Mutating an antibody against a bacterial sulfate transporter

The target is a sulfate transporter from a Deltaproteobacteria bacterium, possibly just one domain of it: MDIYRDDNNNIVIKGPLTVTEIETTYSRLEGLLEQLANNVVVDLSGVEEIDTTGLQLLLSLKKTAEKSGSFYMKNLSKPVKEAIQLSALEHVLEENIA

The starting antibody Fv, numbered sequentially along each chain, is: VH: EVQLVESGAEVVKPGASVKMSCKASGYNFTKGFMHWIKQTPGQGLEWIGAILPAKDYTSYTQKFKVKATLTSDKSSSTAYMQLSSLTSEDSAVYFCARAIIREGELRMYWGQGTSVTVSS VL: DIVMTQSPASLTVSLGQRATISCRASKSFFEFLGIIIHWYQQRPGQPPKLLIYLNDDLASGVPARFNGSGSGTDFTLNIHPVEEEDAATYYCQHIFEFPLTFGSGTKLEIK

Modelled complex:
């Protein structure tokens, strides 16, 4: 699991977004979000596995980011797109796909 | 405008089956889940299941997996629920419901309800 | 399945006072993520109406006297000040994972 900001100030996530990694992922993201002023863009190209806990994390990022700006997800892999579409969260996360 | 129009009330005998419909208009029918909810007097709301028409994917509460069958017809923008082997415990109002994001806000649309009465 | 426990089953509140309705989910893996819920209002003979979505976001057209709060597995709907049109039954529902179970409901009466 690797999380960092790229040269365009996007948050890049590499590795699975599942229950096993979620505490570490959340802790790292919390630190990165404190440094962001307004709009949050998350690059999910490196995420090929996601479970319900990972989807819940994405929703948590949305709610946090939208208090002061905007939230978008980009470069979703096919498994991530399908997980969103088949989840109870599809109707709240779909608007955030860039 | 978004509308969900359900089929009319049913009075049926124990052991029979009933199939009710929910016709949708004003949005893209196939792009999200249609949900079905049972309401009995005094027992509140029970989530039965949902169907995603674009993928023919369904999910059910375990209690309803044998009782209910969800289907859809994309060409008519209509969702269906069939209840089988009816008993008096199936007497209820059945709602279809859909969540849609519009103008950045979540909106919920409900059908008017289909009343099913199982009597001998 | 996640069980939503709602309390009280009924309450009576004086006009202009505060009504407080609680909802608790039976399951949480992580407190920092929590469960995601909606709140609904239902008047007799009508379908439910969305009041609050995603724990604390007000639905369109819902007055600011409705407030959702809570985190983890414990959530509260507050209505302050209570008005006559608030007499209804209120339900919580989690939307975390299928099946999307409802609480048992709270009937609010105004005296």
């Amino acid at each position: 699991m690797d999380i960092y900001r790229d040269d365009n100030n996007n948050i890049v996530i590499k590795g699975p977004l599942t229950v096993t990694e979620i505490e570490t992922t959340y802790s790292r993201l919390e630190g990165l979000l404190e440094q962001l002023a307004n709009n949050v863009v998350v690059d999910l190209s490196g995420v090929e596995e996601i479970d319900t806990t990972g989807l819940q994390l994405l929703l948590s990022l949305k709610k946090t980011a939208e208090k002061s700006g905007s939230f978008y997800m980009k470069n979703l892999s096919k498994p991530v797109k399908e997980a969103i579409q088949l989840s109870a969260l599809e109707h709240v996360l779909e608007e955030n796909i860039a | 405008e978004v509308q969900l129009v359900e089929s009319g009330a049913e009075v049926v005998k124990p052991g029979a089956s009933v199939k009710m419909s929910c016709k949708a208009s004003g949005y893209n029918f196939t792009k999200g889940f249609m949900h079905w909810i049972k309401q009995t007097p005094g027992q509140g709301l029970e989530w039965i299941g949902a169907i995603l028409p674009a993928k023919d994917y369904t999910s059910y509460t375990q209690k309803f997996k044998v009782k209910a069958t969800l289907t859809s017809d994309k060409s008519s923008s209509t969702a269906y629920m069939q209840l089988s082997s009816l008993t008096s415990e199936d007497s209820a109002v059945y709602f279809c419901a859909r969540a849609i994001i519009r103008e950045g806000e979540l909106r919920m649309y409900w059908g008017q309800g289909t009343s099913v009465t199982v009597s001998s | 399945d996640i069980v939503m426990t709602q309390s009280p089953a009924s309450l009576t509140v004086s006009l202009g006072q505060r009504a407080t309705i609680s909802c608790r989910a039976s399951k949480s893996f992580f407190e920092f993520l929590g469960i995601i819920i909606h709140w609904y209002q239902q008047r007799p003979g009508q379908p439910p109406k969305l009041l609050i979505y995603l724990n604390d976001d007000l639905a369109s057209g819902v007055p600011a006297r409705f407030n959702g709060s809570g985190s983890g597995t414990d959530f509260t709907l507050n209505i302050h000040p209570v008005e006559e049109e608030d007499a209804a039954t209120y339900y919580c529902q989690h939307i975390f994972e299928f099946p999307l179970t409802f609480g048992s409901g709270t009937k609010l009466e105004i005296k």

All structures and binding outcomes here are computed predictions, and none has been measured in an experiment.

What happens when heavy-chain G104->L is paired with light-chain L54->N? Computed binding goes down. In the starting design, our first template, light-chain L54 rests against target L59, K63 and V92 and has a backbone hydrogen bond with K63, while heavy-chain G104 only grazes target E95. The mutant cannot be placed reliably on the target, so its contacts are unknown and neither mutation can be singled out.

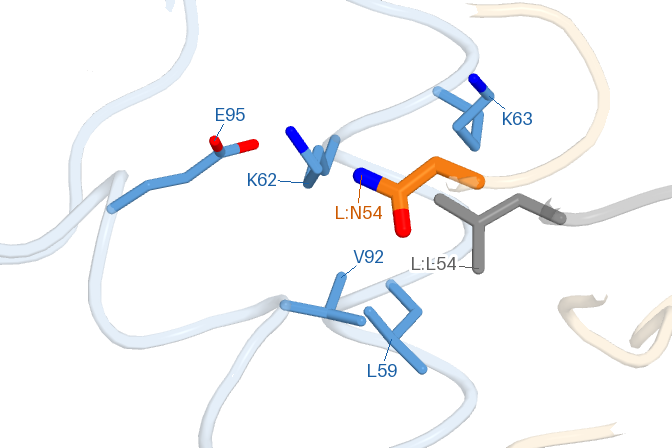
Light-chain L54->N, with the old side chain in gray, the new one in orange, and target residues including L59, K63 and V92 in blue. Each close-up shows one of several predicted models, with close polar atoms joined by dashes; the discussion ignores those that don't recur across predictions.

How does heavy-chain A99->T fare alongside heavy-chain G104->F? The pair is predicted to be damaging. In the template, the small A99 lies against target H91, and G104 sits at the edge of the interface. Both mutations add bulk to CDR-H3, the third heavy-chain binding loop, but without a dependable model of the new complex, crowding is only a guess.

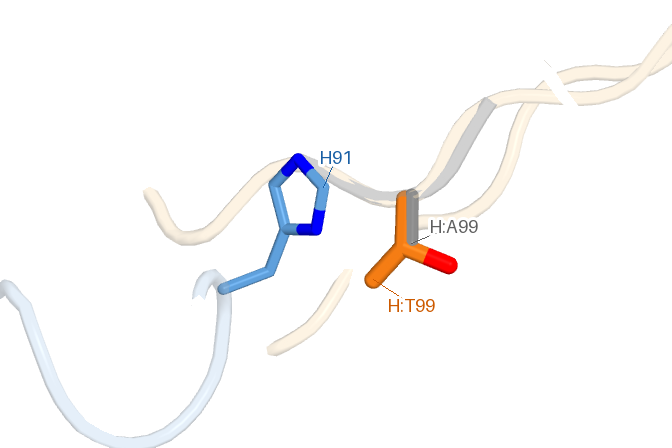
Heavy-chain A99->T beside target H91.

What about heavy-chain A99->S with heavy-chain G32->F? This combination is predicted to be tolerated, with no real gain, so the template stays. S99 keeps the contact that alanine made with target H91. F32 brushes target E90, as the glycine did, and also skims E94. Elsewhere, target H91 gains a hydrogen bond from light-chain H38 and a contact with light-chain I95, so extra contacts need not mean better predicted binding.

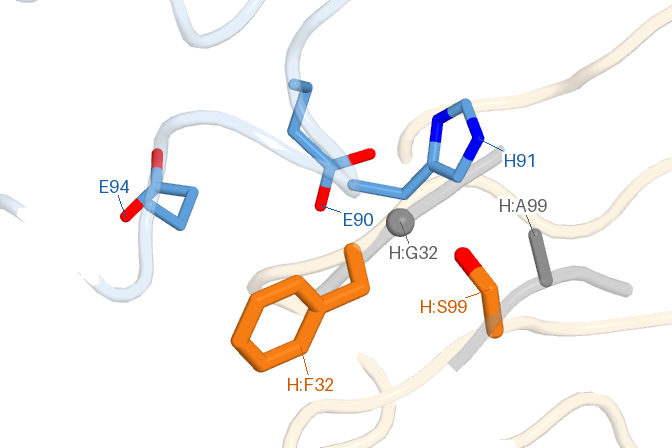
Heavy-chain A99->S and G32->F with target E90, H91 and E94.

What comes of combining heavy-chain L106->Y and light-chain F98->T? The calculation disfavors it. The template sets heavy-chain L106 against target H91 and lays the ring of light-chain F98 on S87 and A88 in a target loop. Threonine would probably cover less of that loop, but the mutant's placement is too uncertain to show which change is responsible.

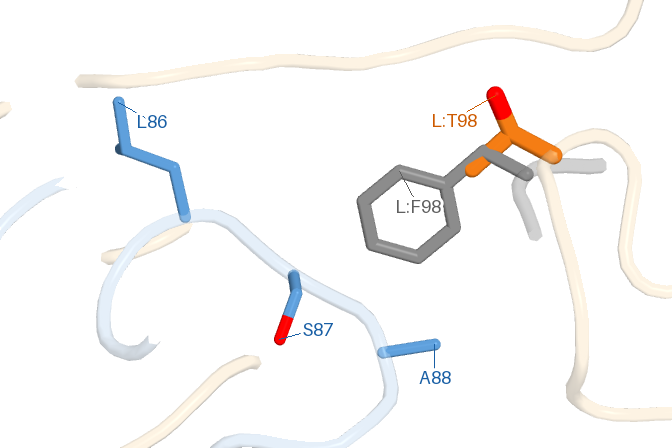
Light-chain F98->T near target L86, S87 and A88, with the variant laid onto the earlier design's pose.

How does the complex respond to heavy-chain L106->E with light-chain L54->Q? Computed binding goes up sharply, and both mutations enter the template. Heavy-chain E106 still lies against target H91, as the leucine did, and now forms a hydrogen bond to it. A carboxylate is a natural acceptor for a histidine ring's NH. Light-chain Q54 gives up leucine's packing against target L59, K63 and V92 but keeps the backbone hydrogen bond with K63. The new bond to H91 is a plausible source of the gain, although this trial cannot divide the credit.

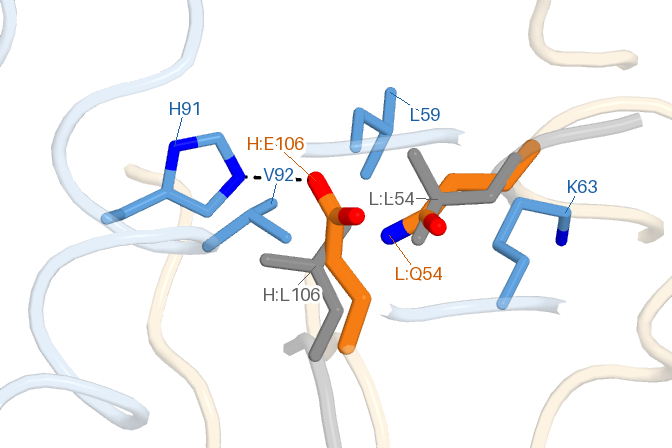
Light-chain L54->Q and heavy-chain L106->E with target L59, K63, H91 and V92.

What do light-chain F32->Y and E97->T do together? They are predicted to destabilize the complex severely. Before the change, F32 nestles against I22, E23 and Y26 on a target helix, and E97 makes only glancing contact with target T52 and A88. Afterward there is no trustworthy bound arrangement, so the contacts cannot explain the size of the loss.

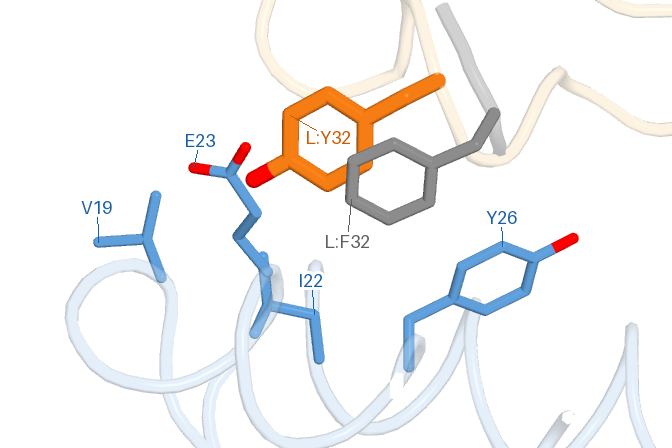
Light-chain F32->Y near target V19, I22, E23 and Y26.

And if light-chain F32->Y comes with light-chain F98->L? Computed binding goes down. Y32 retains the contacts with target E23 and Y26 but loses I22, while L98 retains target A88 but loses S87. The added hydroxyl may sit poorly near the nonpolar I22, and leucine may be too small to span the loop as the ring did. Either could contribute, and the template keeps both phenylalanines.

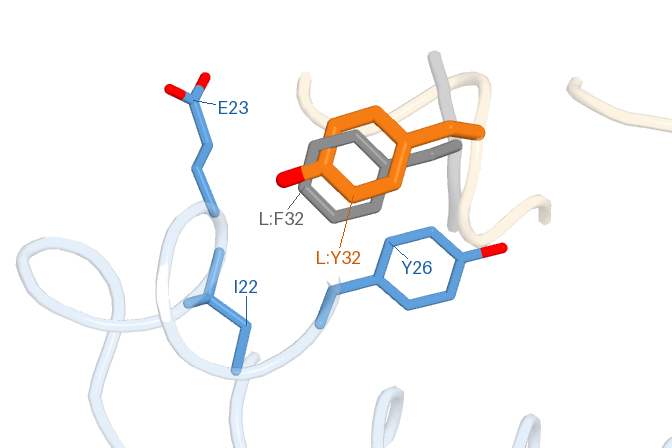
Light-chain F32->Y with target I22, E23 and Y26.

Where does heavy-chain K55->S plus light-chain F98->W lead? Computed binding is essentially unchanged, and neither mutation is kept. Light-chain W98 covers target S87 and A88 just as phenylalanine did, which suggests that another large aromatic ring can do this job. Heavy-chain position 55 merely trades a faint contact with target Q85 for an equally faint one with L86.

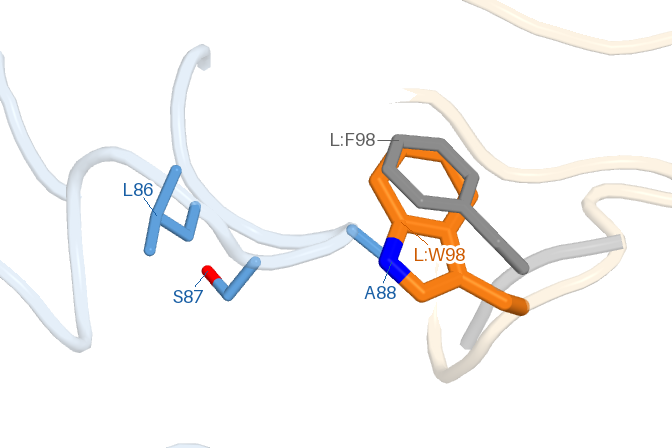
Light-chain F98->W beside target L86, S87 and A88.

What does heavy-chain G32->S do alone? It is predicted to be damaging. The glycine grazes target E90, whereas the serine has no consistent contact with the target, although light-chain I95 picks up target V92. These changes do little to explain the loss. Glycine may help the loop take its shape, but it cannot be strictly required, since phenylalanine was tolerated here alongside heavy-chain A99->S.

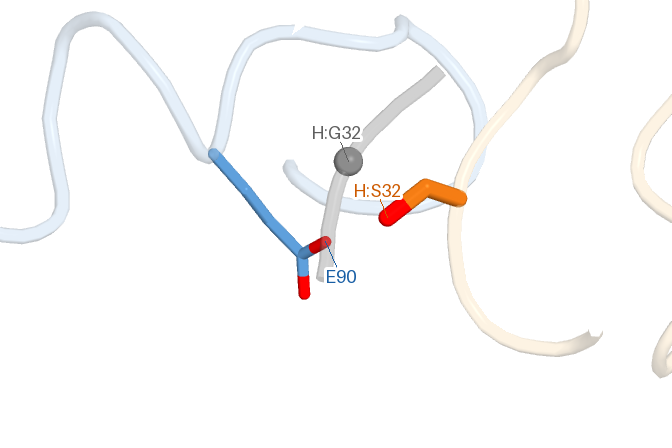
Heavy-chain G32->S near target E90.

How about the neighboring mutation, heavy-chain K31->P? This is disfavored by the calculation. The lysine skims target E90 and E94, the proline skims Q85 and E90, and heavy-chain F33 gains a contact with target A88. Removing a positive charge near acidic residues could cost some attraction even without close contact, and proline may also constrain the loop awkwardly.

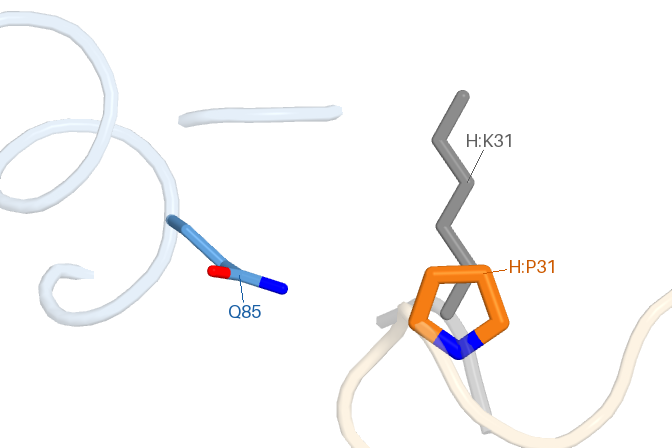
Heavy-chain K31->P near target Q85, with the old binder laid onto the new pose.

What is the effect of light-chain I36->T? It is predicted to be advantageous and joins the template. Isoleucine leans on target L59. Threonine keeps that contact and adds a hydrogen bond to target Q56, while light-chain I95 settles against target L89. Threonine is branched like isoleucine but carries a hydroxyl beside its methyl group, which likely suits a spot where a polar amide neighbors a nonpolar leucine.

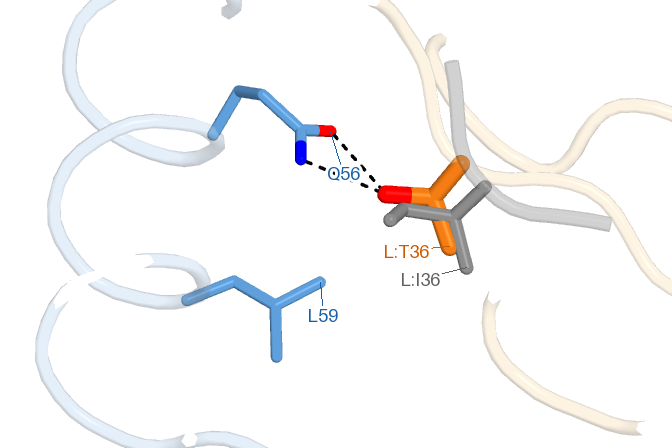
Light-chain I36->T with target Q56 and L59.

What happens with heavy-chain A99->S and light-chain F98->H? The pair is predicted to destabilize the complex. Heavy-chain S99 meets target H91 as alanine did. Light-chain H98, however, only brushes target L86 and A88, where phenylalanine sat firmly on S87 and A88. Light-chain I95 and L100 also lose their respective contacts with target L89 and A88. Since the serine was tolerated in an earlier pairing, the smaller, more polar histidine ring is the likelier cause, though it is not tested alone.

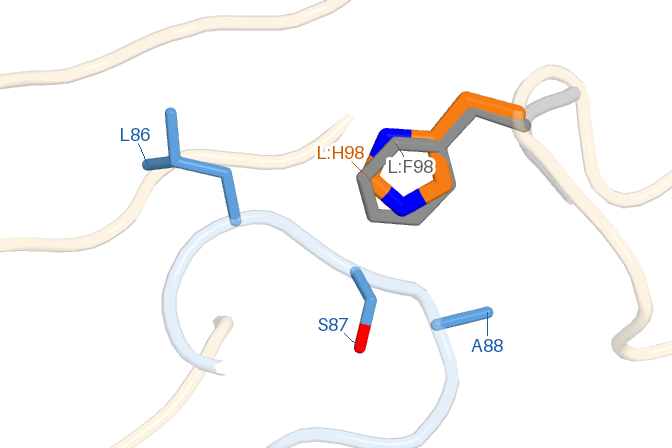
Light-chain F98->H beside target L86, S87 and A88.

How do heavy-chain I100->L and light-chain F32->P fare together? Computed binding goes up, and the pair is carried forward. Heavy-chain position 100 hardly reaches target H91 with either side chain. Light-chain P32 keeps only target Y26 from phenylalanine's contacts with I22, E23 and Y26, but its neighbors make up ground: light-chain F30 gains Y26, and light-chain L33 gains I22 and Y26. Proline may hold the loop in a shape that fits the helix better, although a contribution from heavy-chain L100 cannot be excluded.

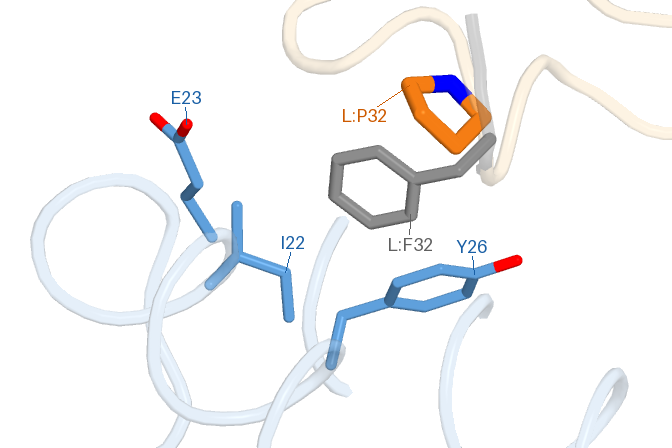
Light-chain F32->P with target I22, E23 and Y26.

What does light-chain L33->F do in that same loop? The calculation disfavors it. Leucine contacts target I22, Y26, Q56 and L57. Phenylalanine keeps all of these and extends to T53 and S60, but light-chain E97 loses its contact with target T52. The larger ring may nudge the partners out of their best fit, even as it touches more of the target.

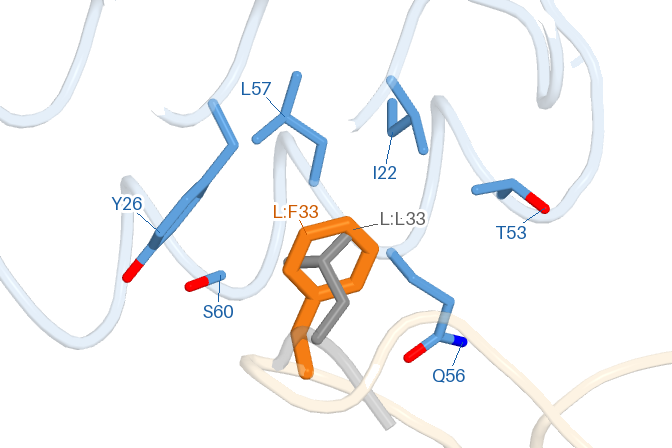
Light-chain L33->F among target I22, Y26, T53, Q56, L57 and S60.

What if heavy-chain G32->F is combined with heavy-chain A99->G? Computed binding falls steeply. In the template, G32 lies just within reach of target E90 and A99 supports target H91, while the mutant yields no reliable complex. The same phenylalanine was tolerated with serine at 99, so losing the side chain beside H91 may matter. The template has changed since that trial, however, which makes the comparison imperfect.

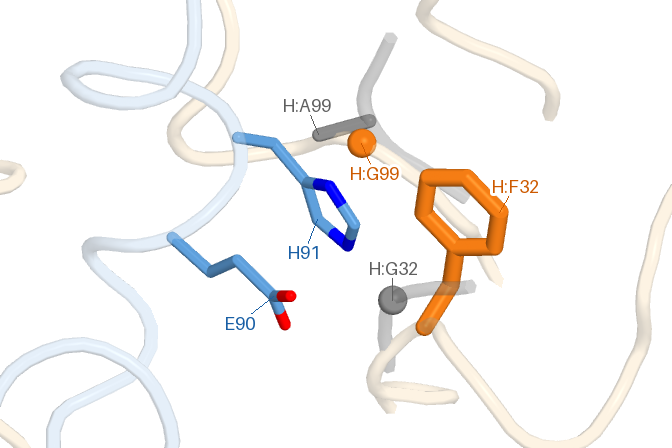
Heavy-chain G32->F and A99->G near target E90 and H91.

How does heavy-chain G32->N behave by itself? It is predicted to be highly damaging. Asparagine loses glycine's faint contact with target E90 and finds no steady replacement. Heavy-chain I101 shifts from target V92 and E95 to E90 and E94, heavy-chain F33 gains target A88, and heavy-chain E106 loses its hydrogen bond to target H91. The harm appears to be indirect, with a peripheral mutation disturbing how CDR-H3 meets the target.

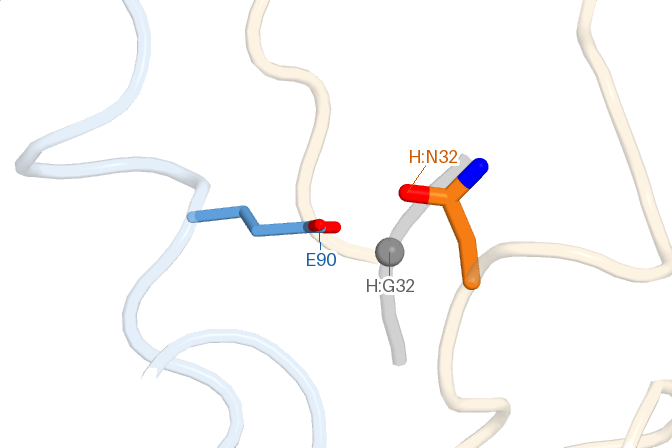
Heavy-chain G32->N near target E90.

The best design overall carries heavy-chain I100->L and L106->E with light-chain F32->P, I36->T and L54->Q. Its computed binding is far better than that of the starting design, and its interface is modelled with confidence. Its sequence is: VH: EVQLVESGAEVVKPGASVKMSCKASGYNFTKGFMHWIKQTPGQGLEWIGAILPAKDYTSYTQKFKVKATLTSDKSSSTAYMQLSSLTSEDSAVYFCARALIREGEERMYWGQGTSVTVSS VL: DIVMTQSPASLTVSLGQRATISCRASKSFFEPLGITIHWYQQRPGQPPKLLIYQNDDLASGVPARFNGSGSGTDFTLNIHPVEEEDAATYYCQHIFEFPLTFGSGTKLEIK

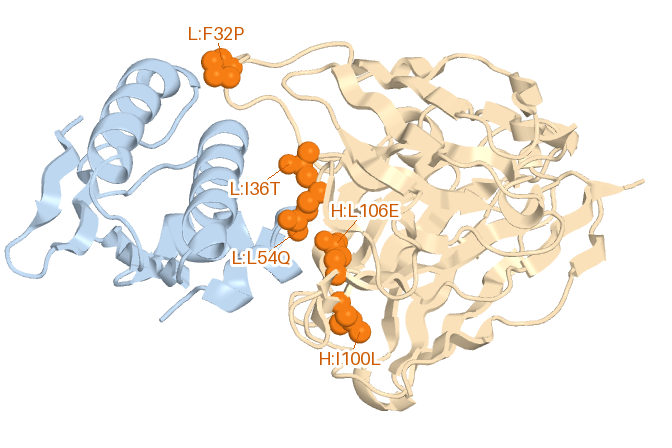
The whole final complex, with the target in pale blue, the binder in pale orange and the side chains that differ from the start as orange spheres.

For this target, the predictions favor nonpolar packing combined with well-placed polar partners. On the heavy chain, that means the aromatic F33 and Y57 against target L86, and a small residue at 99, I101 and a hydrogen-bonding glutamate at 106 around target H91. Heavy-chain K55 forms a salt bridge with target E82 in the final model, although serine was tolerated there in an earlier pairing.

On the light chain, the favored arrangement sets F30, P32 and L33 along the target helix bearing I22 and Y26, F96 against target T52 and Q56, and a threonine at 36 serving both Q56 and L59. The acidic light-chain D56 and D57 pair with target K63, and glutamine fits nearby at light-chain 54. The target loop from S87 to L89 is met by light-chain I95, L100 and a large aromatic at 98, either phenylalanine or tryptophan.

The predictions argue against phenylalanine at light-chain 33, proline at heavy-chain 31, and serine or asparagine at heavy-chain 32. With less certainty, because the mutations came in pairs, they also discourage smaller residues at light-chain 98, tyrosine at light-chain 32, bulky residues at heavy-chain 104, and glycine or threonine at heavy-chain 99.